# Fitting a helical minibinder to a sigma factor

How can one small protein suit a surface that is both charged and oily? This site on a sigma-70 family RNA polymerase sigma factor from Negativicutes has acidic side chains beside aromatic rings, with leucine and arginine on a neighboring helix. Covering nonpolar groups is generally favorable, but taking water away from a charge is costly unless a polar partner replaces it.

Target sequence: MYHNDYIDAVKEYLLRYREFSQYVANVKADIEDCEAMLKQDAAPTASTLSPTGGCNGSEKVSQEERIYMQRESLQKKITKYQAELQQIEPLIKRLDRSMESLASINETDALILRDRYMDGVSWENTARHTCCSVGFCRKRAREALQTLARMMFGPDAIPFQTSLIFFKKS

Starting minibinder, 75 residues: SVAELLKRMLAELHAALGRVARTNRRADLRRAQRLGEAYIRVANANPEYVMAQFGIFLIERATRLFEEEQARRRQ

Modelled complex:
């Protein structure tokens, strides 16, 4: 049996599309929260740096250290979240564009992929929803996945090397 | 160009994964993982060209399948 890593990846991305999309939205919200906290915690321009000789200077220095450490912690969170977005968000955006393009070429193909691979709908119900036979839906799905893989990964996205389940016996 | 670099890196990664499948050796898996991590780093720096998630997918699946085969062989 021939395995195509690009087809397998596309199936995984469709299956997890809603999960990934929600995670991206949540991370963006967390970044906005961190950025808002940085703006609220910005020291007033004049009052926090005044020299003090009459009150406990160690409390003032300790508070400035605490504010600095909090700002550093928030900035580290933002950097971490931005790195997570760089891994996932381009995938979601490319999948969105590719599914829209597929739908413009063949609306039935896009409906079949959404039902079968995003929503886990049975082949029988997918066929009923699209007014097609099960055999037709299976054939269209195979061709649509190949088209989607080329859209996602480029025209050379069909490697001859099979998945690791073809390990040679020792 | 960046696109051609990423294409070459991916080709090397696929070849290394093929070698893991043929040899079933941990050293070959570690080399494929190192190549995958390099691909992921370049992909993350250039998200308009490729998805780093494909590199992550290949490596995670390869590692899982390798460890499953090792466990099966201990039986």
């Amino acid at each position: 049996m021939y395995h195509n890593d690009y087809i397998d990846a596309v199936k995984e991305y469709l299956l997890r599309y809603r999960e990934f999309s929600q995670y991206v939205a949540n991370v963006k919200a967390d970044i906005e929260d961190c950025e808002a906290m940085l703006k609220q915690d910005a020291a007033p321009t004049a009052s926090t740096l005044s020299p003090t000789g009459g009150c406990n200077g160690s409390e003032k220095v300790s508070q400035e250290e605490r504010i600095y450490m909090q700002r550093e912690s928030l900035q580290k969170k933002i950097t971490k979240y931005q790195a997570e977005l760089q891994q996932i968000e381009p995938l979601i955006k490319r999948l969105d564009r590719s599914m829209e393009s597929l739908a413009s070429i063949n609306e039935t193909d896009a409906l079949i992929l959404r039902d079968r691979y995003m929503d886990g709908v049975s082949w029988e119900n997918t066929a009923r929803h699209t007014c097609c036979s099960v055999g037709f839906c299976r054939k269209r799905a195979r061709e649509a996945l190949q088209t989607l893989a080329r859209m996602m990964f480029g025209p050379d996205a069909i490697p001859f090397q099979t998945s690791l389940i073809f390990f040679k016996k020792s | 160009s960046v696109a051609e670099l990423l294409k070459r890196m991916l080709a090397e990664l696929h070849a290394a994964l093929g070698r893991v499948a043929r040899t079933n050796r941990r050293a070959d898996l570690r080399r494929a993982q190192r190549l995958g991590e390099a691909y992921i780093r370049v992909a993350n720096a250039n998200p308009e060209y490729v998805m780093a998630q494909f590199g992550i997918f290949l490596i995670e699946r390869a590692t899982r399948l390798f460890e499953e085969e090792q466990a099966r062989r201990r039986q």

Every structure and binding effect here comes from a model's predictions, and none is measured.

The binder meets the target mainly through its third helix, which lies against target D5, D8, A9, E12 and Y13 and reaches target L91, R94 and F153. Each step ranks a variant against the template, meaning the best design so far. Substitutions are always in the binder, and they are carried forward only when the variant becomes the new template.

## 1. What does A to L at position 62 do?

Result: The variant is far less likely to bind, by the model.

Binder A62, in helix 3, has no lasting contact with the target, yet with leucine there the model cannot place the binder reliably. The larger side chain may crowd its surroundings, though no lost contact explains the outcome.

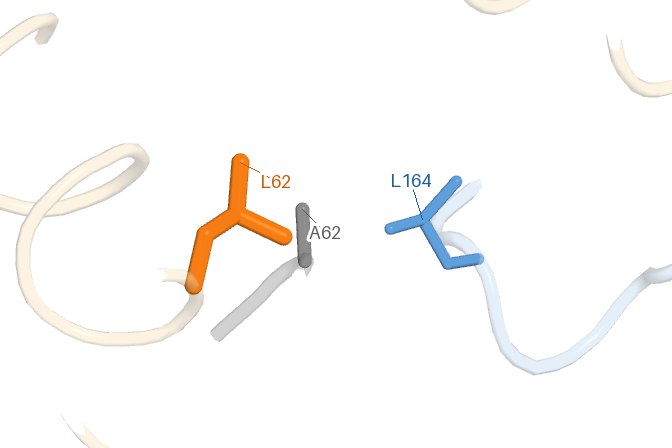
A to L at position 62, overlaid on the template's pose near target L164, with the old side chain gray, the new one orange and target residues blue. Only one of the repeated predictions is pictured each time, with dashes for its possible hydrogen bonds; a bond that most other predictions lack is treated as absent in the text.

## 2. How does L to W at position 10 fare?

Result: This substitution is predicted to destabilize the complex severely.

Binder L10, in helix 1, only grazes target Y6. Tryptophan offers more nonpolar surface, but no dependable binding arrangement emerges. Its rigid double ring may not fit the space that leucine occupies.

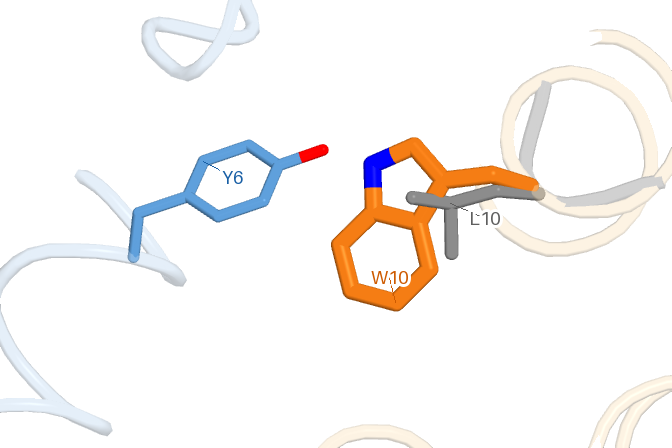
L to W at position 10, overlaid on the template's pose beside target Y6.

## 3. What about A to D at position 62?

Result: By the model, binding becomes much less likely.

Aspartate replaces an alanine with no steady target partner, and the binder's placement becomes uncertain. Repulsion from the acidic target is possible, but neutral leucine also fares badly here, so limited room is the simpler inference.

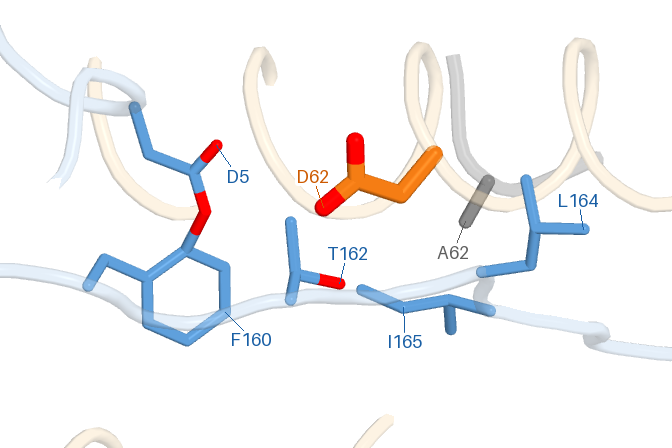
A to D at position 62, with target D5, F160, T162, L164 and I165.

## 4. What follows from N to F at position 24 and F to R at position 66?

Result: Together they are predicted to destabilize the complex greatly.

Neither binder N24, in a loop, nor binder F66, in helix 3, touches the target consistently, so contacts do not explain why the variant lacks a convincing fit. The binder's own fold may suffer, and either substitution could be responsible.

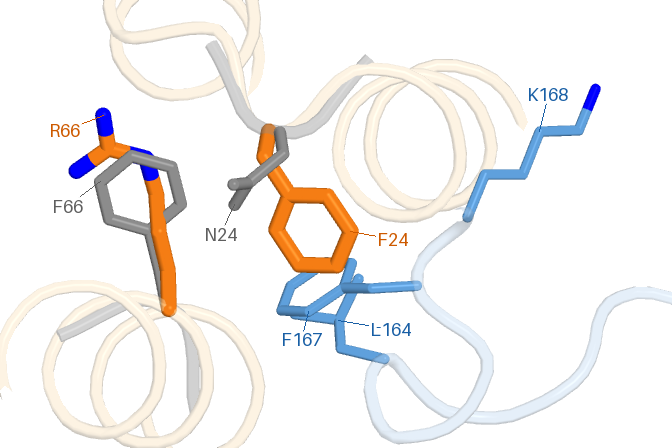
N to F at position 24 and F to R at position 66, overlaid on the template's pose near target L164, F167 and K168.

## 5. What do G to A at position 18 and E to Q at position 68 do?

Result: The variant is far more likely to bind, by the model, and becomes the template with both substitutions.

Neither position 18, in helix 1, nor position 68, in helix 3, holds a target contact before or after. The interface changes elsewhere: binder N44 gains a hydrogen bond to target Q87, and binder Y49 settles against target Q86 and P90. Meanwhile, binder K7 loses its salt bridge to target D156, and binder M51 leaves target L91 and R94.

Alanine favors a helix more than glycine does, and glutamine removes a negative charge. Either might help, but this step cannot separate them.

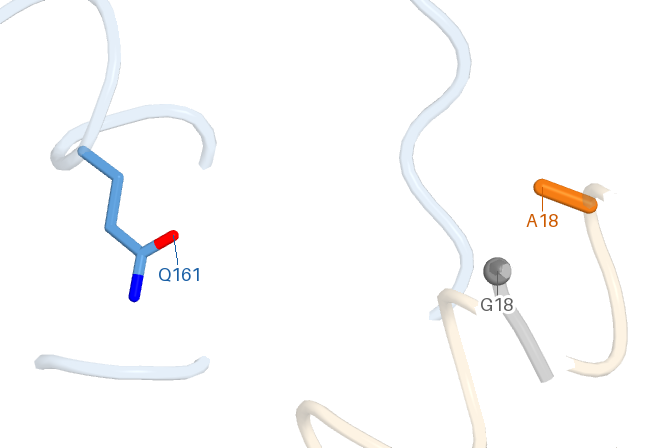
G to A at position 18, with target Q161.

## 6. How does M to G at position 51 affect the complex?

Result: It is predicted to destabilize the complex strongly.

In the new template, binder M51 only brushes target F153, but with glycine the model finds no clear way to seat the binder. So light a contact hardly explains the loss. Glycine may also loosen helix 3 or leave a cavity.

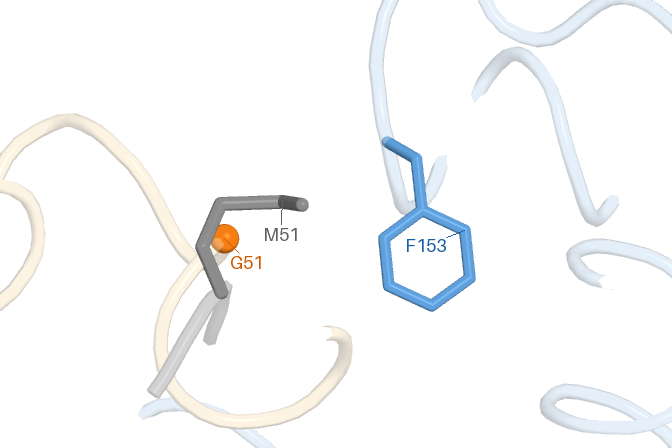
M to G at position 51, beside target F153.

## 7. What happens with F to K at position 57 and R to Q at position 61?

Result: This pair is much less likely to bind, according to the model.

On helix 3, binder F57 rests against target D8, A9 and E12, while binder R61 forms salt bridges to target D5 and D8 and a hydrogen bond to target H3. The variant has no trustworthy bound structure. Losing the ring, the salt bridges or both could account for that.

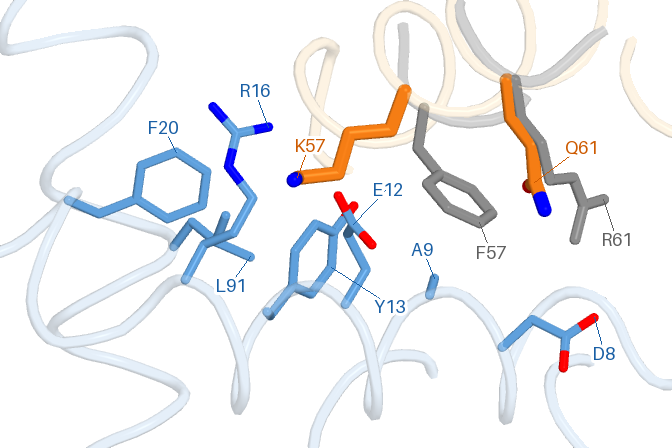
F to K at position 57 and R to Q at position 61, overlaid on the template's pose near target D8, A9, E12 and Y13.

## 8. How do V to Y at position 50 and F to R at position 57 fare?

Result: The prediction is that they sharply destabilize the complex.

Binder V50, in helix 3, nestles against target L91, R94 and F153, and binder F57 covers target A9 and its acidic neighbors. With extra bulk at one spot and a charge at the other, the binder's position is unresolved. Both may disturb nonpolar packing, in unknown shares.

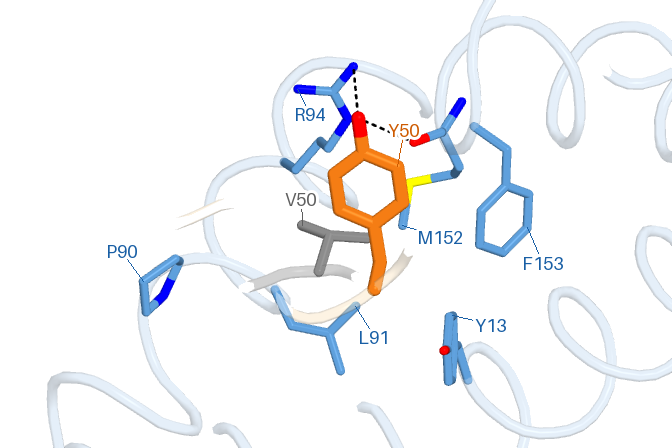
V to Y at position 50, with target Y13, P90, L91, R94, M152 and F153.

## 9. What does F to K at position 57 do alone?

Result: Lysine by itself makes binding far less likely, by the model.

A positive charge looks like a natural partner for target D8 and E12, yet no reliable complex appears. Phenylalanine lies across those residues and target A9, probably covering their carbon atoms in a way that a thin, flexible lysine cannot. The loss in step 7 therefore does not require a change at position 61.

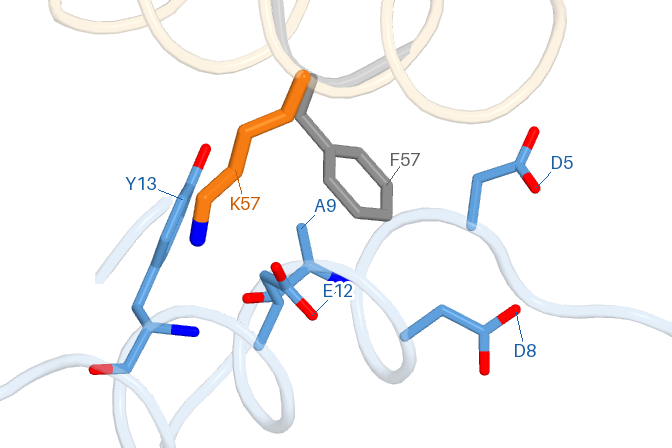
F to K at position 57, overlaid on the template's pose with target D5, D8, A9, E12 and Y13.

## 10. What about L to E at position 10 with F to V at position 57?

Result: The combination is predicted to destabilize the complex heavily.

The model can no longer settle on a placement. Valine keeps position 57 nonpolar but offers less surface to target D8, A9 and E12. Glutamate puts a charge where binder L10 skims target Y6. Either could do harm, so valine's own effect remains unknown.

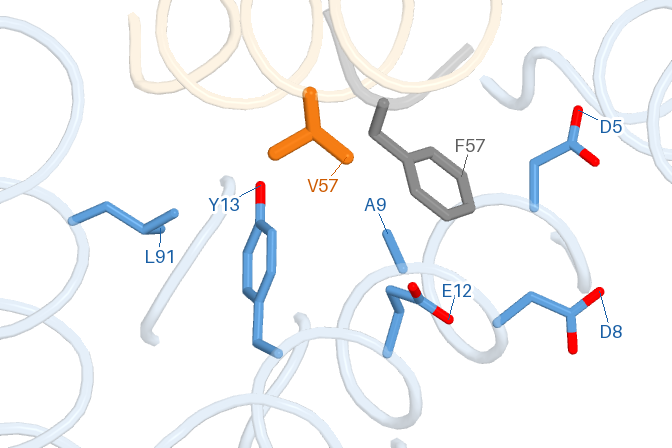
F to V at position 57, with target D5, D8, A9, E12, Y13 and L91.

## 11. What comes of Y to N at position 49 and R to L at position 61?

Result: By the model, the variant is much less likely to bind.

Binder Y49, in helix 3, hydrogen-bonds to target Q86 and leans on both Q86 and P90. Asparagine has less reach, and leucine cannot reproduce the salt bridges from binder R61 to target D5 and D8. The bound arrangement becomes uncertain, and neither substitution is tested alone.

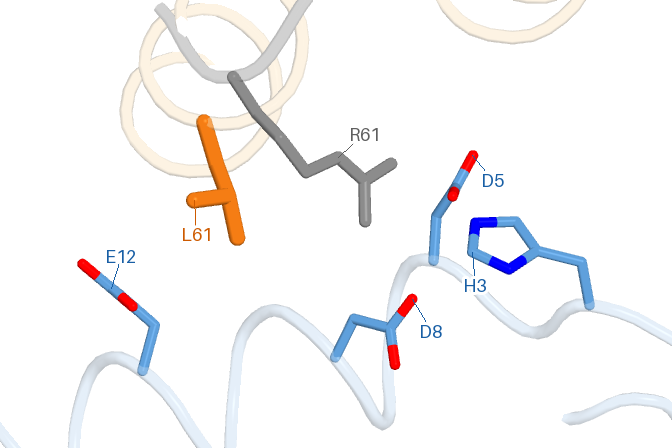
R to L at position 61, overlaid on the template's pose with target H3, D5, D8 and E12.

## 12. How do Y to K at position 49 and V to E at position 50 play out?

Result: They are predicted to destabilize the complex by a wide margin.

Binder E50 stays against target R94 and forms a salt bridge with it, but lacks valine's contacts with target L91 and F153. Binder K49 scarcely reaches target Q86, giving up tyrosine's hydrogen bond and packing. The binder shifts, and its N44 loses the hydrogen bond to target Q87. The new charge pair apparently cannot repay these losses.

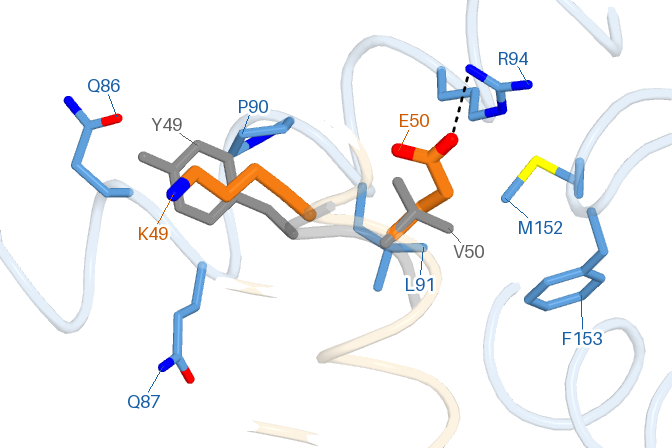
Y to K at position 49 and V to E at position 50, with target Q86, Q87, P90, L91, R94 and F153.

## 13. What does F to R at position 57 do alone?

Result: Binding is far less likely with arginine, by the model.

Arginine has a flat, charged tip that could pair with target D8 or E12, but no well-defined interface replaces the one that phenylalanine supports. As with lysine, the likely lesson is that this spot favors nonpolar coverage over charge matching.

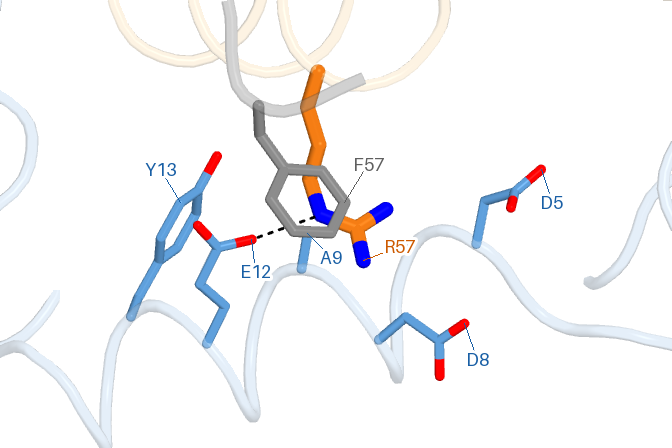
F to R at position 57, with target D5, D8, A9, E12 and Y13.

## 14. How does H to Q at position 14 fare?

Result: It is predicted to stabilize the complex, and Q14 joins A18 and Q68 in the template.

Histidine and glutamine both reach from binder helix 1 to make a hydrogen bond with target D5. The more flexible glutamine may donate that bond with better geometry, although the unchanged pairing does not establish a reason.

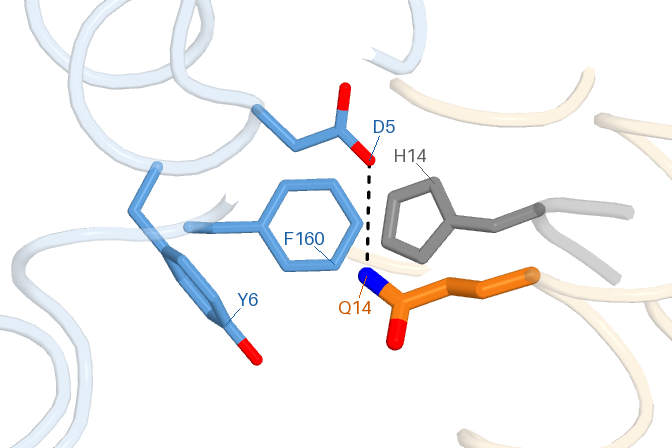
H to Q at position 14, with target D5, Y6 and F160.

## 15. What happens with R to Y at position 73?

Result: The model finds this variant much less likely to bind.

Position 73 lies near the end of helix 3, where neither side chain has a persistent target partner. The binder nevertheless moves on the target. Altered charge or helix stability might contribute, but the contacts offer no explanation.

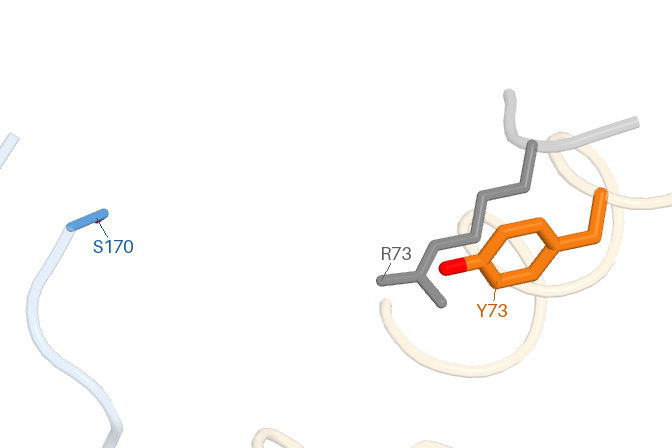
R to Y at position 73, with target S170.

## 16. What does L to I at position 17 change?

Result: The substitution is predicted to destabilize the complex.

Neither side chain at this helix 1 position engages the target steadily, but the binder repositions. Its Y49 loses target Q86 and P90, while its M51 gains packing against target L91 and R94, and its Q53 against target Y13. Isoleucine branches closer to the backbone than leucine, which may alter how the binder's helices fit together.

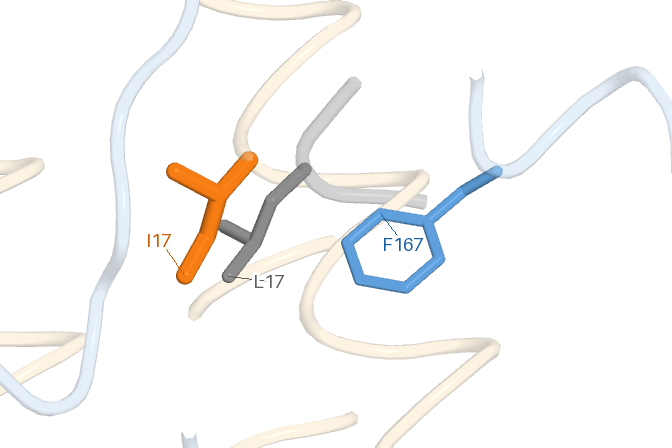
L to I at position 17, with target F167.

## 17. And L to V at position 17?

Result: With valine, the binder is far less likely to bind than the template, by the model.

Again position 17 has no lasting target contact, the binder shifts, and its Y49 parts from target Q86 and P90. Binder R64 gains a salt bridge to target E12, but binder E60 brings a negative charge close to that same residue. Valine branches like isoleucine and is smaller, so poorer internal packing could explain its larger penalty.

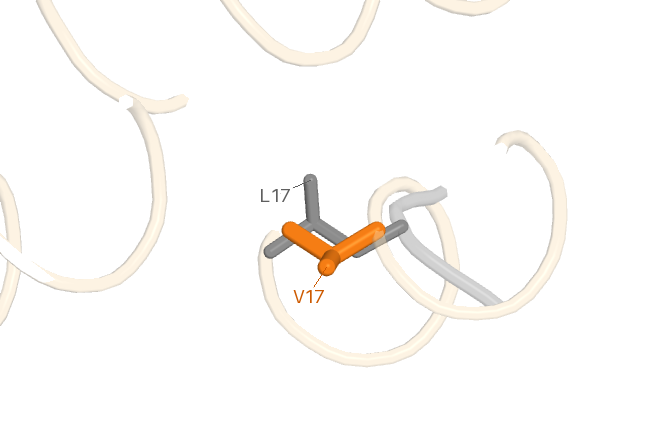
L to V at position 17, with the template binder overlaid on the new pose and no target residue near enough to draw.

## 18. How does L to R at position 58 affect the complex?

Result: Arginine here is predicted to destabilize it severely.

Binder L58, in helix 3, sits against target D5. Although arginine offers that aspartate an opposite charge, the model gives no credible placement. Leucine probably fills a space that poorly accommodates a long, charged side chain.

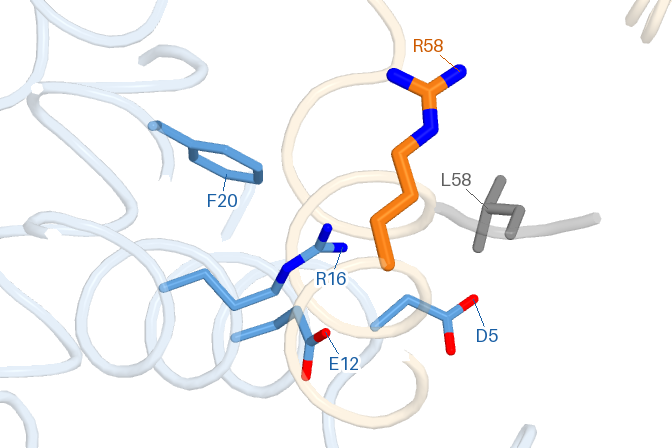
L to R at position 58, overlaid on the template's pose with target D5, E12, R16 and F20.

## What this target wants from a binder

The best design in the series is the template from step 14, carrying H to Q at position 14, G to A at position 18 and E to Q at position 68. By the model, it is far more likely to bind than the start, and its interface is predicted with confidence.

Final sequence: SVAELLKRMLAELQAALARVARTNRRADLRRAQRLGEAYIRVANANPEYVMAQFGIFLIERATRLFEQEQARRRQ

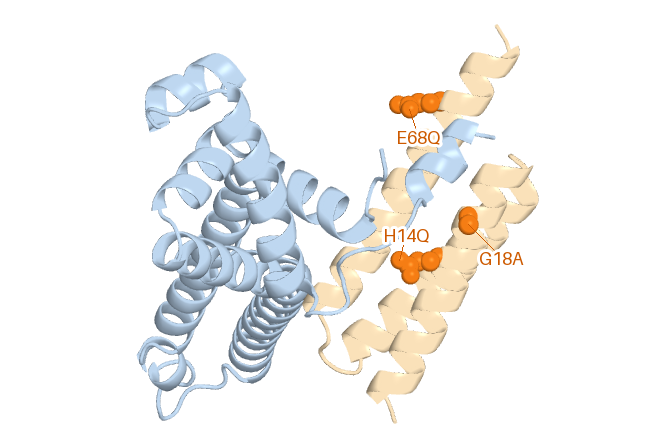
The whole final complex, with the target pale blue, the binder pale orange and side chains that differ from the start as orange spheres.

The predictions favor a largely nonpolar face on binder helix 3. Aromatic F57 covers target D8, A9 and E12, compact V50 meets target L91, R94 and F153, M51 touches target F153, and L58 rests on target D5. Binder F54, never varied here, lies against target D5, Y6, A9 and F153. Binder V20 and L65, also untested, add packing with target F167.

Around that face, the favored design places polar partners. Binder R61 forms salt bridges to target D5 and D8, binder Q14 hydrogen-bonds to target D5, and binder Q53 to the backbone of target Q87. Binder Y49 offers a hydrogen bond to target Q86 and packing against target P90.

The predictions argue against positive charges at binder positions 57 and 58, despite the nearby acids, and against glycine at 51 or tryptophan at 10. They also favor keeping alanine at 62, leucine at 17 and arginine at 73, along with the pair A18 and Q68, even though none of these holds a steady contact with the target.